Fitting an antibody Fv to a bacterial CpXC domain-containing protein

This site on a bacterial CpXC domain-containing protein posed a mixed chemical problem. Methionines, isoleucines and a tyrosine lay among charged side chains and exposed loop backbone, so an antibody had to cover greasy surface without leaving polar groups buried and unpaired. All structures and binding effects described here were computed, not measured.

Target sequence: MPKILCECDEVIRLHDIPSPNVLMMISDEEYDEFSGLIDAEELYMRMKMIVKCPSCKRLYFFSKGIESPAEIYTFERLRE

Starting Fv: VH: QITLKESGPTLVKPTQTLTLTCTFSGFSLSHWAVGVSWIRQPPGKALEWLASIYVGDEKAYNPSLKSRLTVTKDTSKNQVVLTMTNMDPVDTATYYCARGFRAYISYWGQGTLVTVSS VL: DIQMTQSPSSLSTSVGDRVTITCRASQDSKNPPAWYQQKPGKAPKLLIYDNSKLASGVASRFSGSGSGTDFTFTISSLQPEDVATYFCQQLFDDLVTFGQGTKLEIK

Backbone model:
């Protein structure tokens, strides 16, 4: 399993299962492709990985897989 | 359909280097939760993990055998190659390649028996 | 060093009996174990993943439980086709560790 070096120099571990640093996301359109009972591994393989840095709260969205560049988001603020 | 198959020599002399190839289909080493592992089993004995390889060429080795092991991949051919140096008769075993997913091994090859003798 | 110790090493019991096999890890990996069945001349087959979840197509008489360093695999009512060797496995970071196996036979 890979590790990720954050731009803040935190080394983000992905070895824990489940990992506190990983969010798995599926778009509403992709969710619509399923019906009834589904296999959990099949679902997981279709989801996209988002890695959250525990130090600086950056999000690394791997929209095109882990070998492609991630979209990087920084926390701005809570919206009221 | 996910499959894995081991290929390589079945007889190796002591001190020689063993090279085994795992050819797989139905998946690629492109997902962060997926890996290919090499595991061996001497006749009648326990399973022993040797090495794993993941996306981005990340690798892990059994610490007691690390100096003798190299694992590499060719993603264009869906192949993983294990090299084990300085073979000895105690290394006689069935060698498996297997697909891991998260914390478990989901699919196994049929295995190939490698005999090390003069 | 990281070890998984499986008990018993072998077991002989009767059809219909409850079978219990235990695995103890030398340290808490924080990763859930898996359990495999292996018949002679065959590759291992996944039965239980993520501590307690049944793999696809696996009979409900098989179950897993436990936490921390102590894990248990159970066959609620032994069947003739369950004669095999059973292995536990955990992932410690990137290191894959198996128990030494339990050979199950019918009296």
């Amino acid at each position: 399993m890979p590790k990720i070096l954050c731009e803040c120099d935190e080394v983000i571990r992905l070895h824990d299962i489940p990992s506190p640093n990983v969010l798995m996301m599926i778009s509403d359109e992709e969710y619509d492709e399923f019906s009834g009972l589904i296999d959990a591994e099949e679902l997981y393989m279709r989801m996209k990985m988002i890695v959250k840095c525990p130090s600086c709260k950056r999000l690394y969205f791997f929209s095109k897989g882990i070998e492609s560049p991630a979209e990087i988001y920084t926390f701005e603020r809570l919206r009221e | 359909q996910i499959t894995l198959k081991e290929s390589g020599p079945t007889l190796v002399k002591p001190t020689q280097t063993l090279t085994l190839t795992c050819t797989f289909s139905g998946f690629s080493l492109s997902h962060w939760a997926v890996g290919v592992s090499w595991i061996r089993q001497p006749p009648g004995k326990a399973l022993e993990w040797l090495a794993s390889i993941y996306v981005g060429d990340e690798k892990a080795y059994n610490p007691s055998l690390k100096s003798r092991l190299t694992v590499t991949k060719d993603t264009s051919k869906n192949q993983v190659v294990l090299t084990m140096t300085n073979m000895d008769p105690v290394d006689t075993a069935t060698y498996y390649c297997a697909r891991g997913f998260r914390a478990y091994i989901s699919y196994w090859g049929q295995g190939t028996l490698v005999t090390v003798s003069s | 060093d990281i070890q998984m110790t499986q008990s018993p090493s072998s077991l002989s019991t009767s059809v219909g009996d409850r079978v219990t096999i235990t695995c103890r890890a030398s340290q808490d990996s924080k990763n859930p174990p898996a359990w495999y069945q292996q018949k002679p001349g065959k590759a291992p087959k996944l039965l239980i993943y993520d501590n307690s979840k049944l793999a696809s197509g696996v009979a409900s008489r098989f179950s897993g439980s436990g936490s921390g360093t102590d894990f248990t695999f159970t066959i609620s009512s032994l069947q003739p086709e369950d004669v095999a060797t059973y292995f536990c496995q955990q992932l410690f970071d990137d290191l894959v560790t198996f128990g030494q196996g339990t050979k199950l036979e019918i009296k």

Numbering is sequential along each chain and follows no antibody scheme. Antibody residues are marked heavy-chain or light-chain. Each variant was made from, and compared with, the best design so far, called the incumbent.

1. Heavy-chain A103V enlarged a CDR-H3 alanine that rested against target Ile17. With this substitution, predicted affinity slipped, and the starting design stayed. The valine still met Ile17, but the hydrogen bonds from heavy-chain Arg102 to target Tyr44 and from heavy-chain Tyr104 to target Glu41 disappeared. The branched side chain probably nudged its loop neighbours out of position.

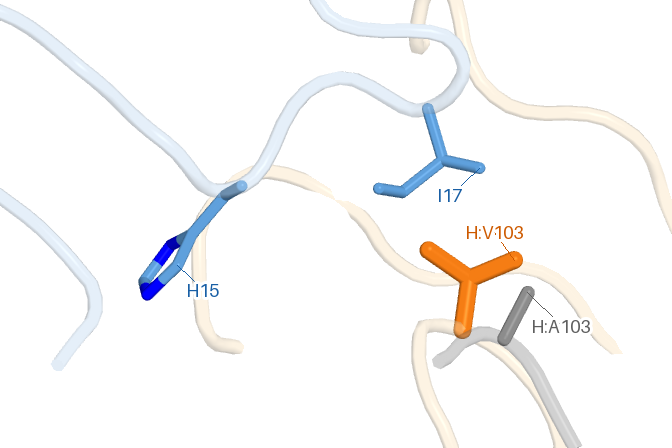
Heavy-chain A103V beside target His15 and Ile17, with the old side chain gray, the new one orange and target residues blue. In every panel, a dashed line is a polar contact in that particular model; a bond that most other predictions lack is treated as absent in the text.

2. Heavy-chain R99W/light-chain D93Y replaced an arginine salt-bridged to target Glu41 and an aspartate that paired with target Arg13 and touched His15. The predicted effect on binding: strongly unfavorable. The tryptophan only grazed target Glu41 and Met45, while the tyrosine lay against Arg13 and His15. Aromatic bulk was apparently poor compensation for the lost charge pairs, though the cost could not be divided between the substitutions.

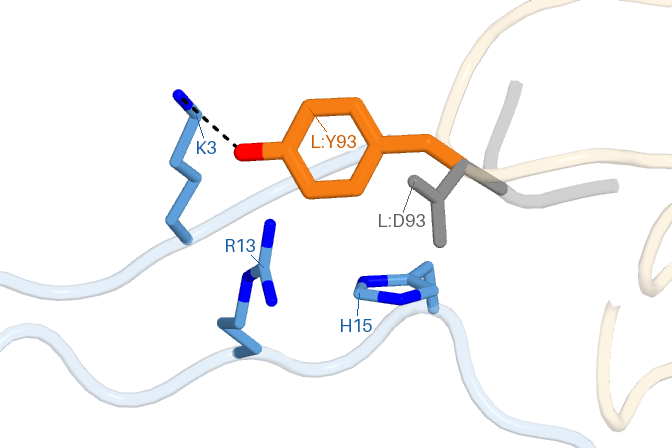
Light-chain D93Y with target Lys3, Arg13 and His15.

3. Heavy-chain W32K/R99N changed that same arginine and a CDR-H1 tryptophan nestled among target Met1, Val22, Met24, Tyr44, Met49 and Ile66. The pair was evaluated for binding, and the computed call was strongly unfavorable. The complex could not be modelled reliably, so the new contacts were unknown. Putting a charge into a hydrophobic patch while removing the salt bridge to target Glu41 was a plausible cause.

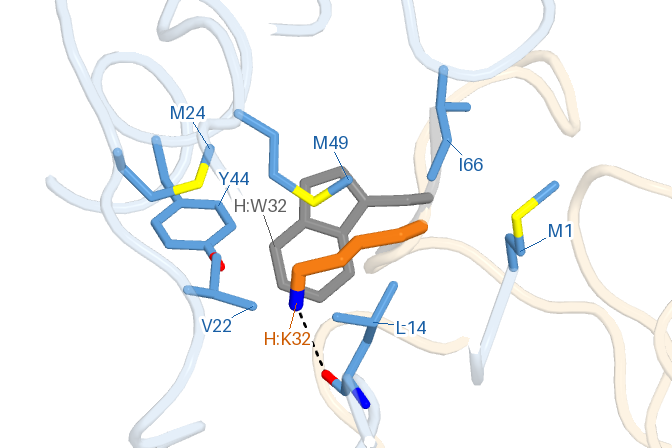
Heavy-chain W32K with target Met1, Leu14, Val22, Met24, Tyr44, Met49 and Ile66.

4. Heavy-chain F101R exchanged a CDR-H3 phenylalanine lying across the target's helical residues Glu41, Tyr44 and Met45. The variant was predicted to bind less readily. The arginine formed a salt bridge with Glu41 but lost Met45, and heavy-chain Trp32 and Arg102 both came away from target Tyr44. The added charge pair seemingly could not repay the disturbed packing along the helix.

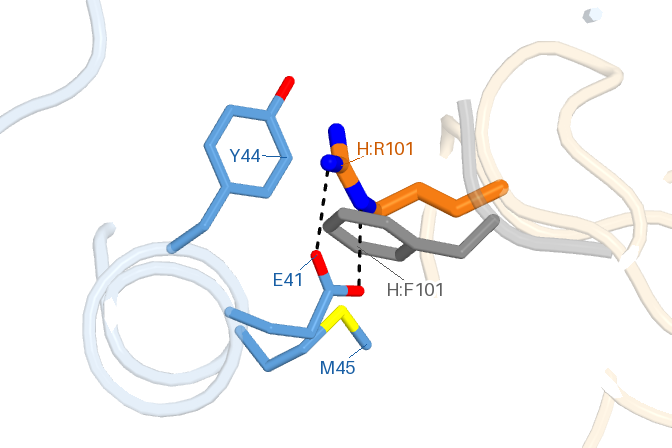
Heavy-chain F101R with target Glu41, Tyr44 and Met45.

5. Light-chain N31S shortened a CDR-L1 asparagine that hydrogen-bonded to the backbone of target Ile17. With serine there, predicted affinity climbed, and this variant became the incumbent. The serine only brushed target His15, Asp16 and Ile17, but neighbouring light-chain Lys30 gained a backbone-to-backbone hydrogen bond with Ile17. The smaller side chain may have let the main chains approach each other.

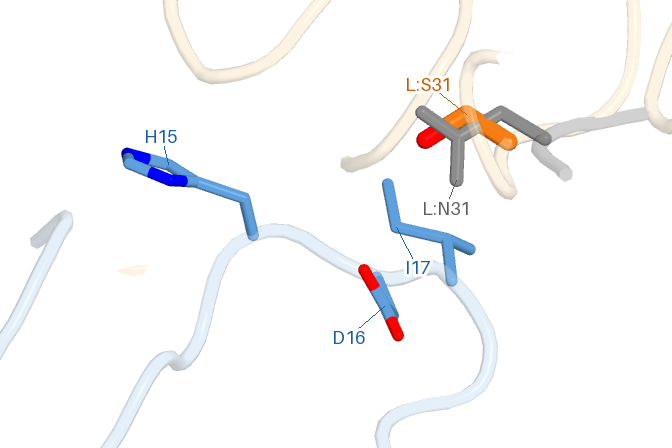
Light-chain N31S with target His15, Asp16 and Ile17.

6. Heavy-chain F101N put a small amide in place of the ring covering target Glu41, Tyr44 and Met45. The modelled effect on binding: heavily unfavorable. The asparagine retained only Met45. It was probably too short and too polar to cover the helical surface as the ring had.

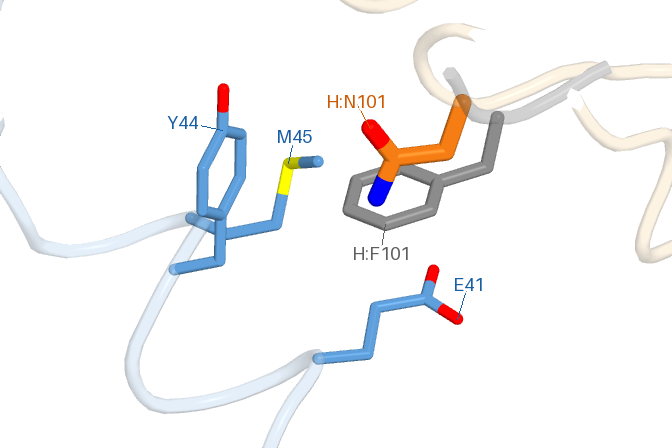
Heavy-chain F101N with target Glu41, Tyr44 and Met45.

7. Heavy-chain F101K swapped the same ring, on the same target helix, for a flexible cation. Assessed for its effect on binding, it drew a strongly unfavorable prediction. No dependable bound arrangement emerged, leaving no contacts to interpret. As with arginine, the nearness of target Glu41 apparently did not make a positive charge an adequate replacement for a broad nonpolar face.

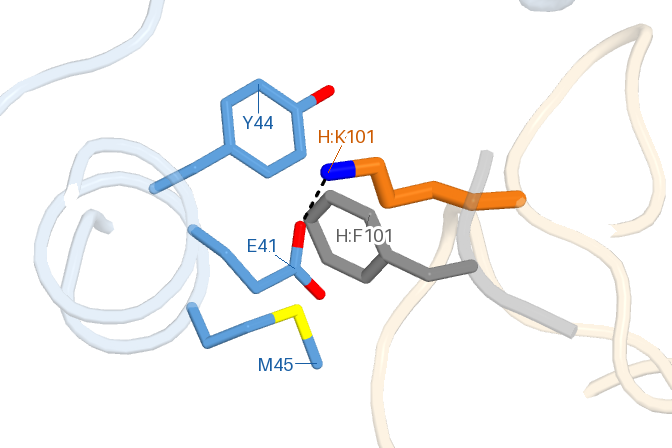
Heavy-chain F101K with target Glu41, Tyr44 and Met45.

8. Heavy-chain A33R lengthened a CDR-H1 alanine that scarcely reached target Tyr44. The Fv was now expected to bind more readily, and the substitution was carried forward. The arginine hydrogen-bonded to target Tyr44 and the Asp16 backbone, and leaned against Ile17 and Tyr44. Heavy-chain Trp32 meanwhile traded target Tyr44 for Val22. Arginine's reach and hydrogen-bond donors likely let it span the target's loop and helix.

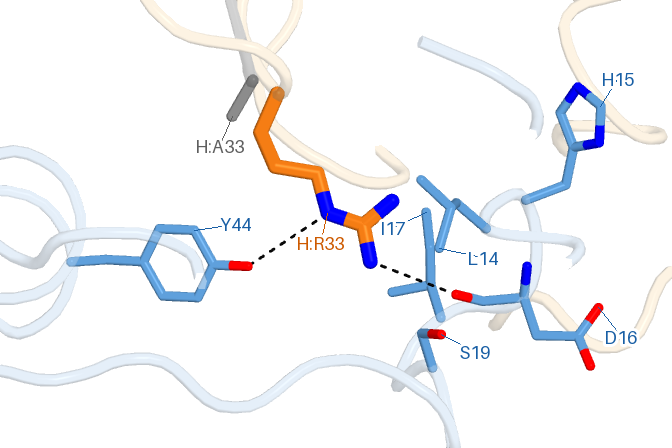
Heavy-chain A33R with target Leu14, His15, Asp16, Ile17, Ser19 and Tyr44.

9. Heavy-chain G56E/A103S altered a CDR-H2 glycine at the fringe of target Glu67 and the alanine on target Ile17. With both in place, computed affinity fell. The serine kept the Ile17 contact, while the new glutamate sat against the like-charged Glu67. Repulsion was a likely cause, although a hydroxyl beside nonpolar Ile17 could also have contributed.

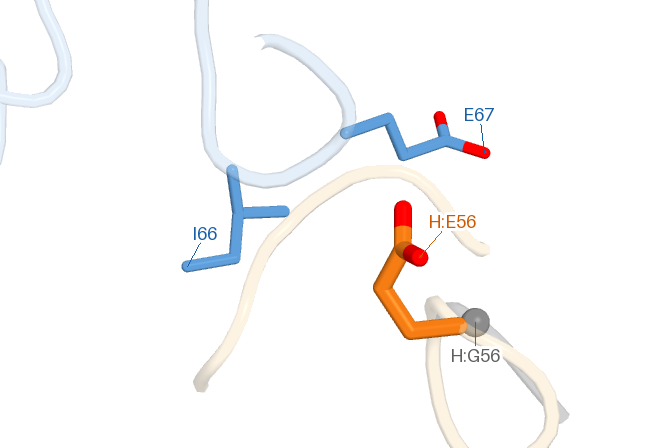
Heavy-chain G56E with target Ile66 and Glu67.

10. Heavy-chain G35Y/Y54F changed two residues that had no consistent contact with the target. The predicted effect on binding: favorable, so both entered the incumbent. Heavy-chain Phe54 now touched target Met1, as did heavy-chain Trp32, which also gained target Leu14. Heavy-chain Val55 reached target Pro2, while heavy-chain Glu58 lost a hydrogen bond to the Met1 backbone. Closer nonpolar packing around the target's N-terminus may explain the gain. Heavy-chain Tyr35 made no lasting contact but could have acted indirectly, so neither substitution earned sole credit.

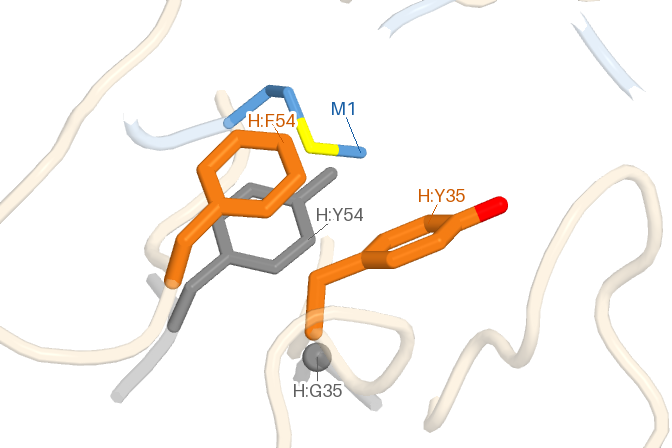
Heavy-chain G35Y/Y54F with target Met1.

11. Heavy-chain A103S/light-chain D93G changed the alanine on target Ile17 and the aspartate engaging target Arg13 and His15. The combination was evaluated for binding, and the computed verdict was unfavorable. Serine again held Ile17, but glycine gave up the salt bridge and only skimmed His15. Packing around target Met1 and Pro2 also loosened. The missing charge pair was a reasonable suspect, though the serine's share remained unknown.

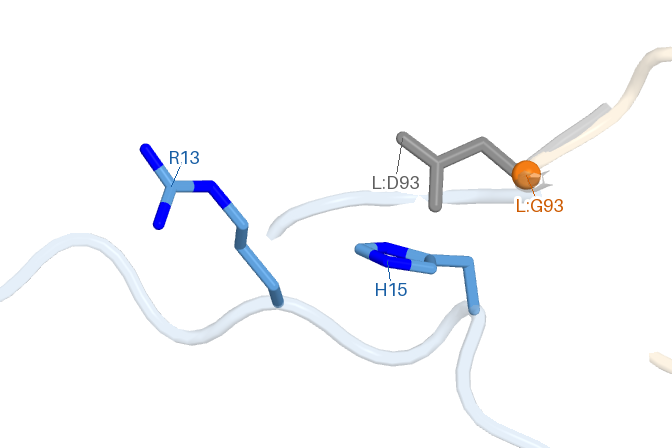
Light-chain D93G with target Arg13 and His15.

12. Heavy-chain V55K replaced a CDR-H2 valine seated against target Pro2, Ile66 and Glu67. This Fv was predicted to bind far less readily. The lysine touched only Glu67, without forming a salt bridge, and heavy-chain Trp32 and Phe54 lost target Met24 and Met1, respectively. The compact valine probably supported a hydrophobic cluster that a long, charged side chain disrupted.

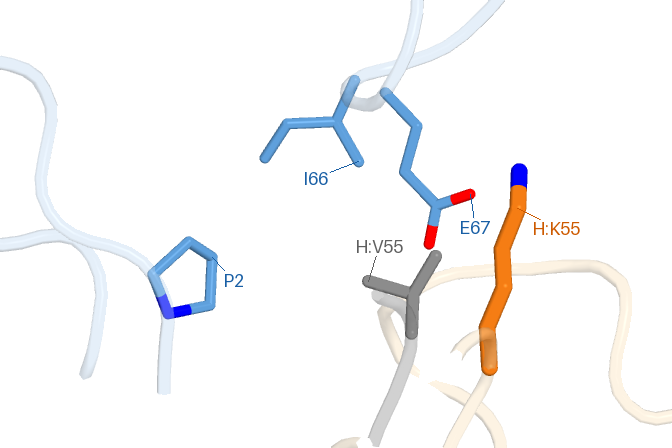
Heavy-chain V55K with target Pro2, Ile66 and Glu67.

13. Heavy-chain R33A/light-chain S31T removed the arginine, by then hydrogen-bonded to target Tyr44 and the Leu14 and Asp16 backbones, and enlarged the serine on target Ile17. Where these substitutions were made, modelled affinity dropped. The alanine touched Tyr44 but offered no hydrogen bonds, and the threonine still met Ile17. Given variant 8, losing the arginine was the likelier cause.

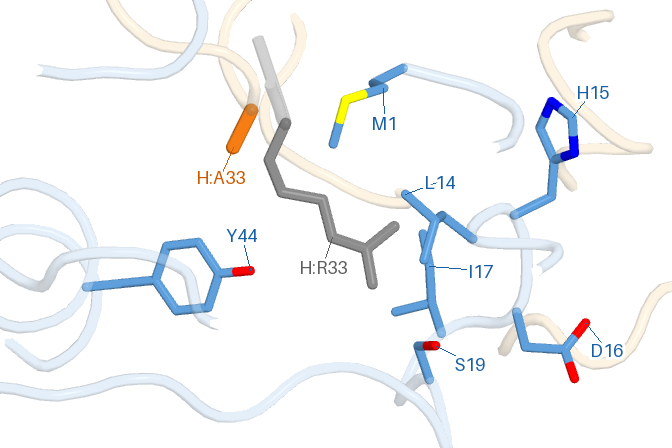
Heavy-chain R33A with target Met1, Leu14, His15, Asp16, Ile17, Ser19 and Tyr44.

14. Heavy-chain R102K replaced an arginine that lay against target Ile17 and Tyr44 and hydrogen-bonded to the latter. The expected effect on binding: unfavorable. Lysine kept the charge and touched both residues, but the hydrogen bond went, as did contacts from heavy-chain Trp32 and Arg33 to target Leu14. This suggested that the flat guanidinium group mattered beyond its charge.

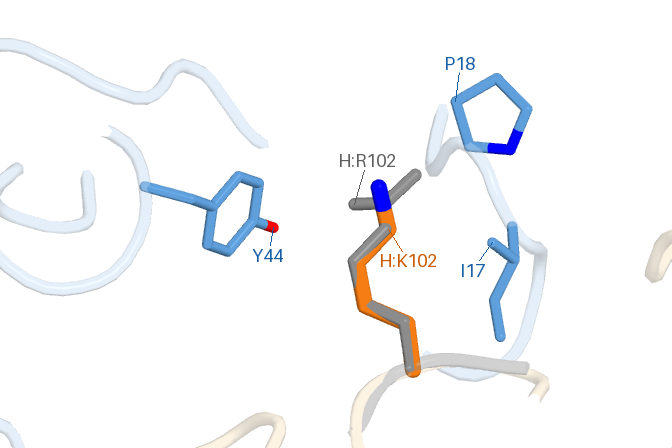
Heavy-chain R102K with target Ile17, Pro18 and Tyr44.

15. Heavy-chain R102F/light-chain D93I put hydrophobic residues in place of the arginine on target Ile17 and Tyr44 and the aspartate on target Arg13 and His15. On evaluation, the binding prediction was strongly unfavorable. Phenylalanine still met Ile17 and Tyr44, and isoleucine met His15, but neither could supply the original hydrogen bond or salt bridge. As in variant 2, surface contact seemed unable to replace polar pairing.

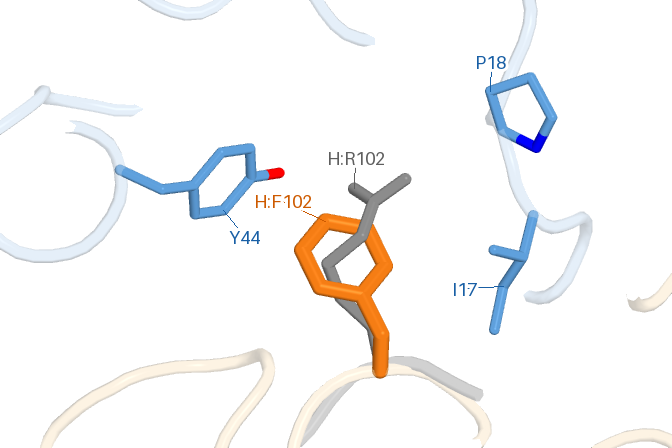
Heavy-chain R102F with target Ile17, Pro18 and Tyr44.

16. Heavy-chain E58H/F101M changed the glutamate beside target Met1 and Pro2 and the ring over target Glu41, Tyr44 and Met45. The resulting Fv was computed to bind less readily. Histidine retained only Pro2, other packing at the target's N-terminus loosened, and the new methionine missed Met45. Either substitution could have been responsible, though once again a replacement for the ring covered less of the helix.

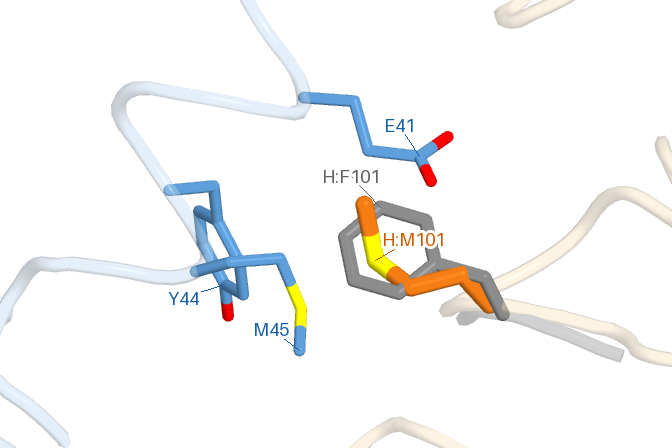
Heavy-chain F101M with target Glu41, Tyr44 and Met45.

17. Heavy-chain E58D/light-chain S31N shortened the glutamate beside target Met1 and Pro2 and returned the serine on target Ile17 to asparagine. With this pair, predicted affinity was roughly preserved, and the incumbent stayed. The aspartate hydrogen-bonded to the Met1 backbone but lost Pro2. The asparagine regained its bond to the Ile17 backbone, while light-chain Lys30 lost its own. Gains and losses may have cancelled.

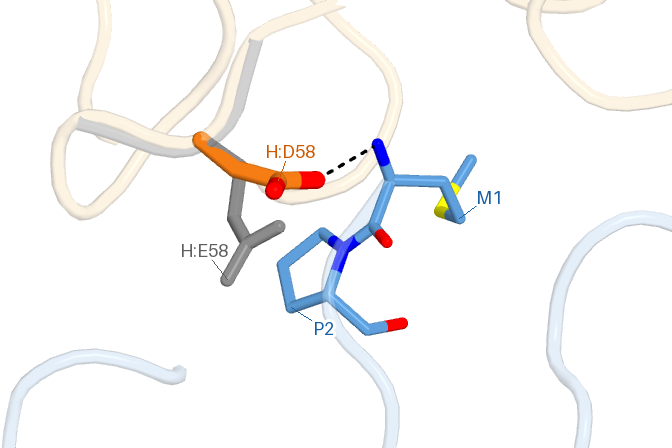
Heavy-chain E58D with target Met1 and Pro2.

The best design overall was variant 10, carrying heavy-chain A33R/G35Y/Y54F and light-chain N31S. It was predicted to bind far better than the starting Fv, and its interface was modelled with confidence.

Final Fv: VH: QITLKESGPTLVKPTQTLTLTCTFSGFSLSHWRVYVSWIRQPPGKALEWLASIFVGDEKAYNPSLKSRLTVTKDTSKNQVVLTMTNMDPVDTATYYCARGFRAYISYWGQGTLVTVSS VL: DIQMTQSPSSLSTSVGDRVTITCRASQDSKSPPAWYQQKPGKAPKLLIYDNSKLASGVASRFSGSGSGTDFTFTISSLQPEDVATYFCQQLFDDLVTFGQGTKLEIK

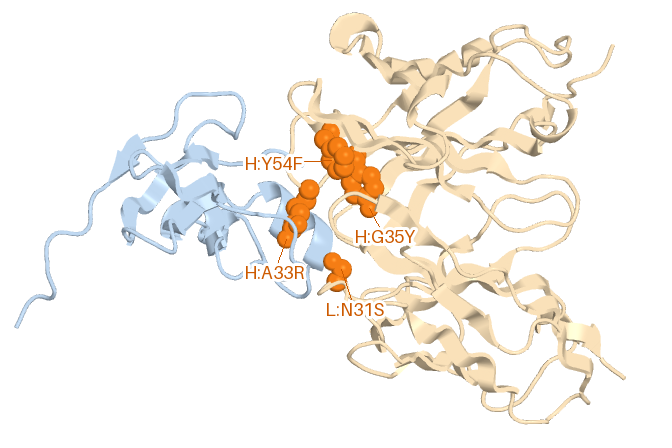
The whole final complex, with the target pale blue, the Fv pale orange and side chains that differ from the start as orange spheres.

As for what this target wanted, the predictions favored nonpolar cover in two areas. One was the patch around target Met1, Pro2, Met24 and Ile66, served by a large aromatic at heavy-chain 32 and a compact hydrophobe at heavy-chain 55. Heavy-chain Phe54 joined them, though it was only tested together with heavy-chain Tyr35. The other was the target helix bearing Glu41, Tyr44 and Met45, where heavy-chain Phe101 outperformed arginine, lysine and asparagine.

Around those areas, the predictions favored specific polar partners. Arginines at heavy-chain 33 and 102 hydrogen-bonded to target Tyr44, with the former also reaching the target's loop backbone. Heavy-chain Arg99 paired with target Glu41, and light-chain Asp93 with target Arg13, although neither was changed alone. Beside target Ile17, small residues did well: alanine at heavy-chain 103 and, less decisively, serine at light-chain 31.

The predictions argued against putting charges on the hydrophobic patches, even with an opposite charge nearby, and against trading salt bridges for bulk or crowding heavy-chain 103. More tentatively, they also disfavored an acid next to target Glu67.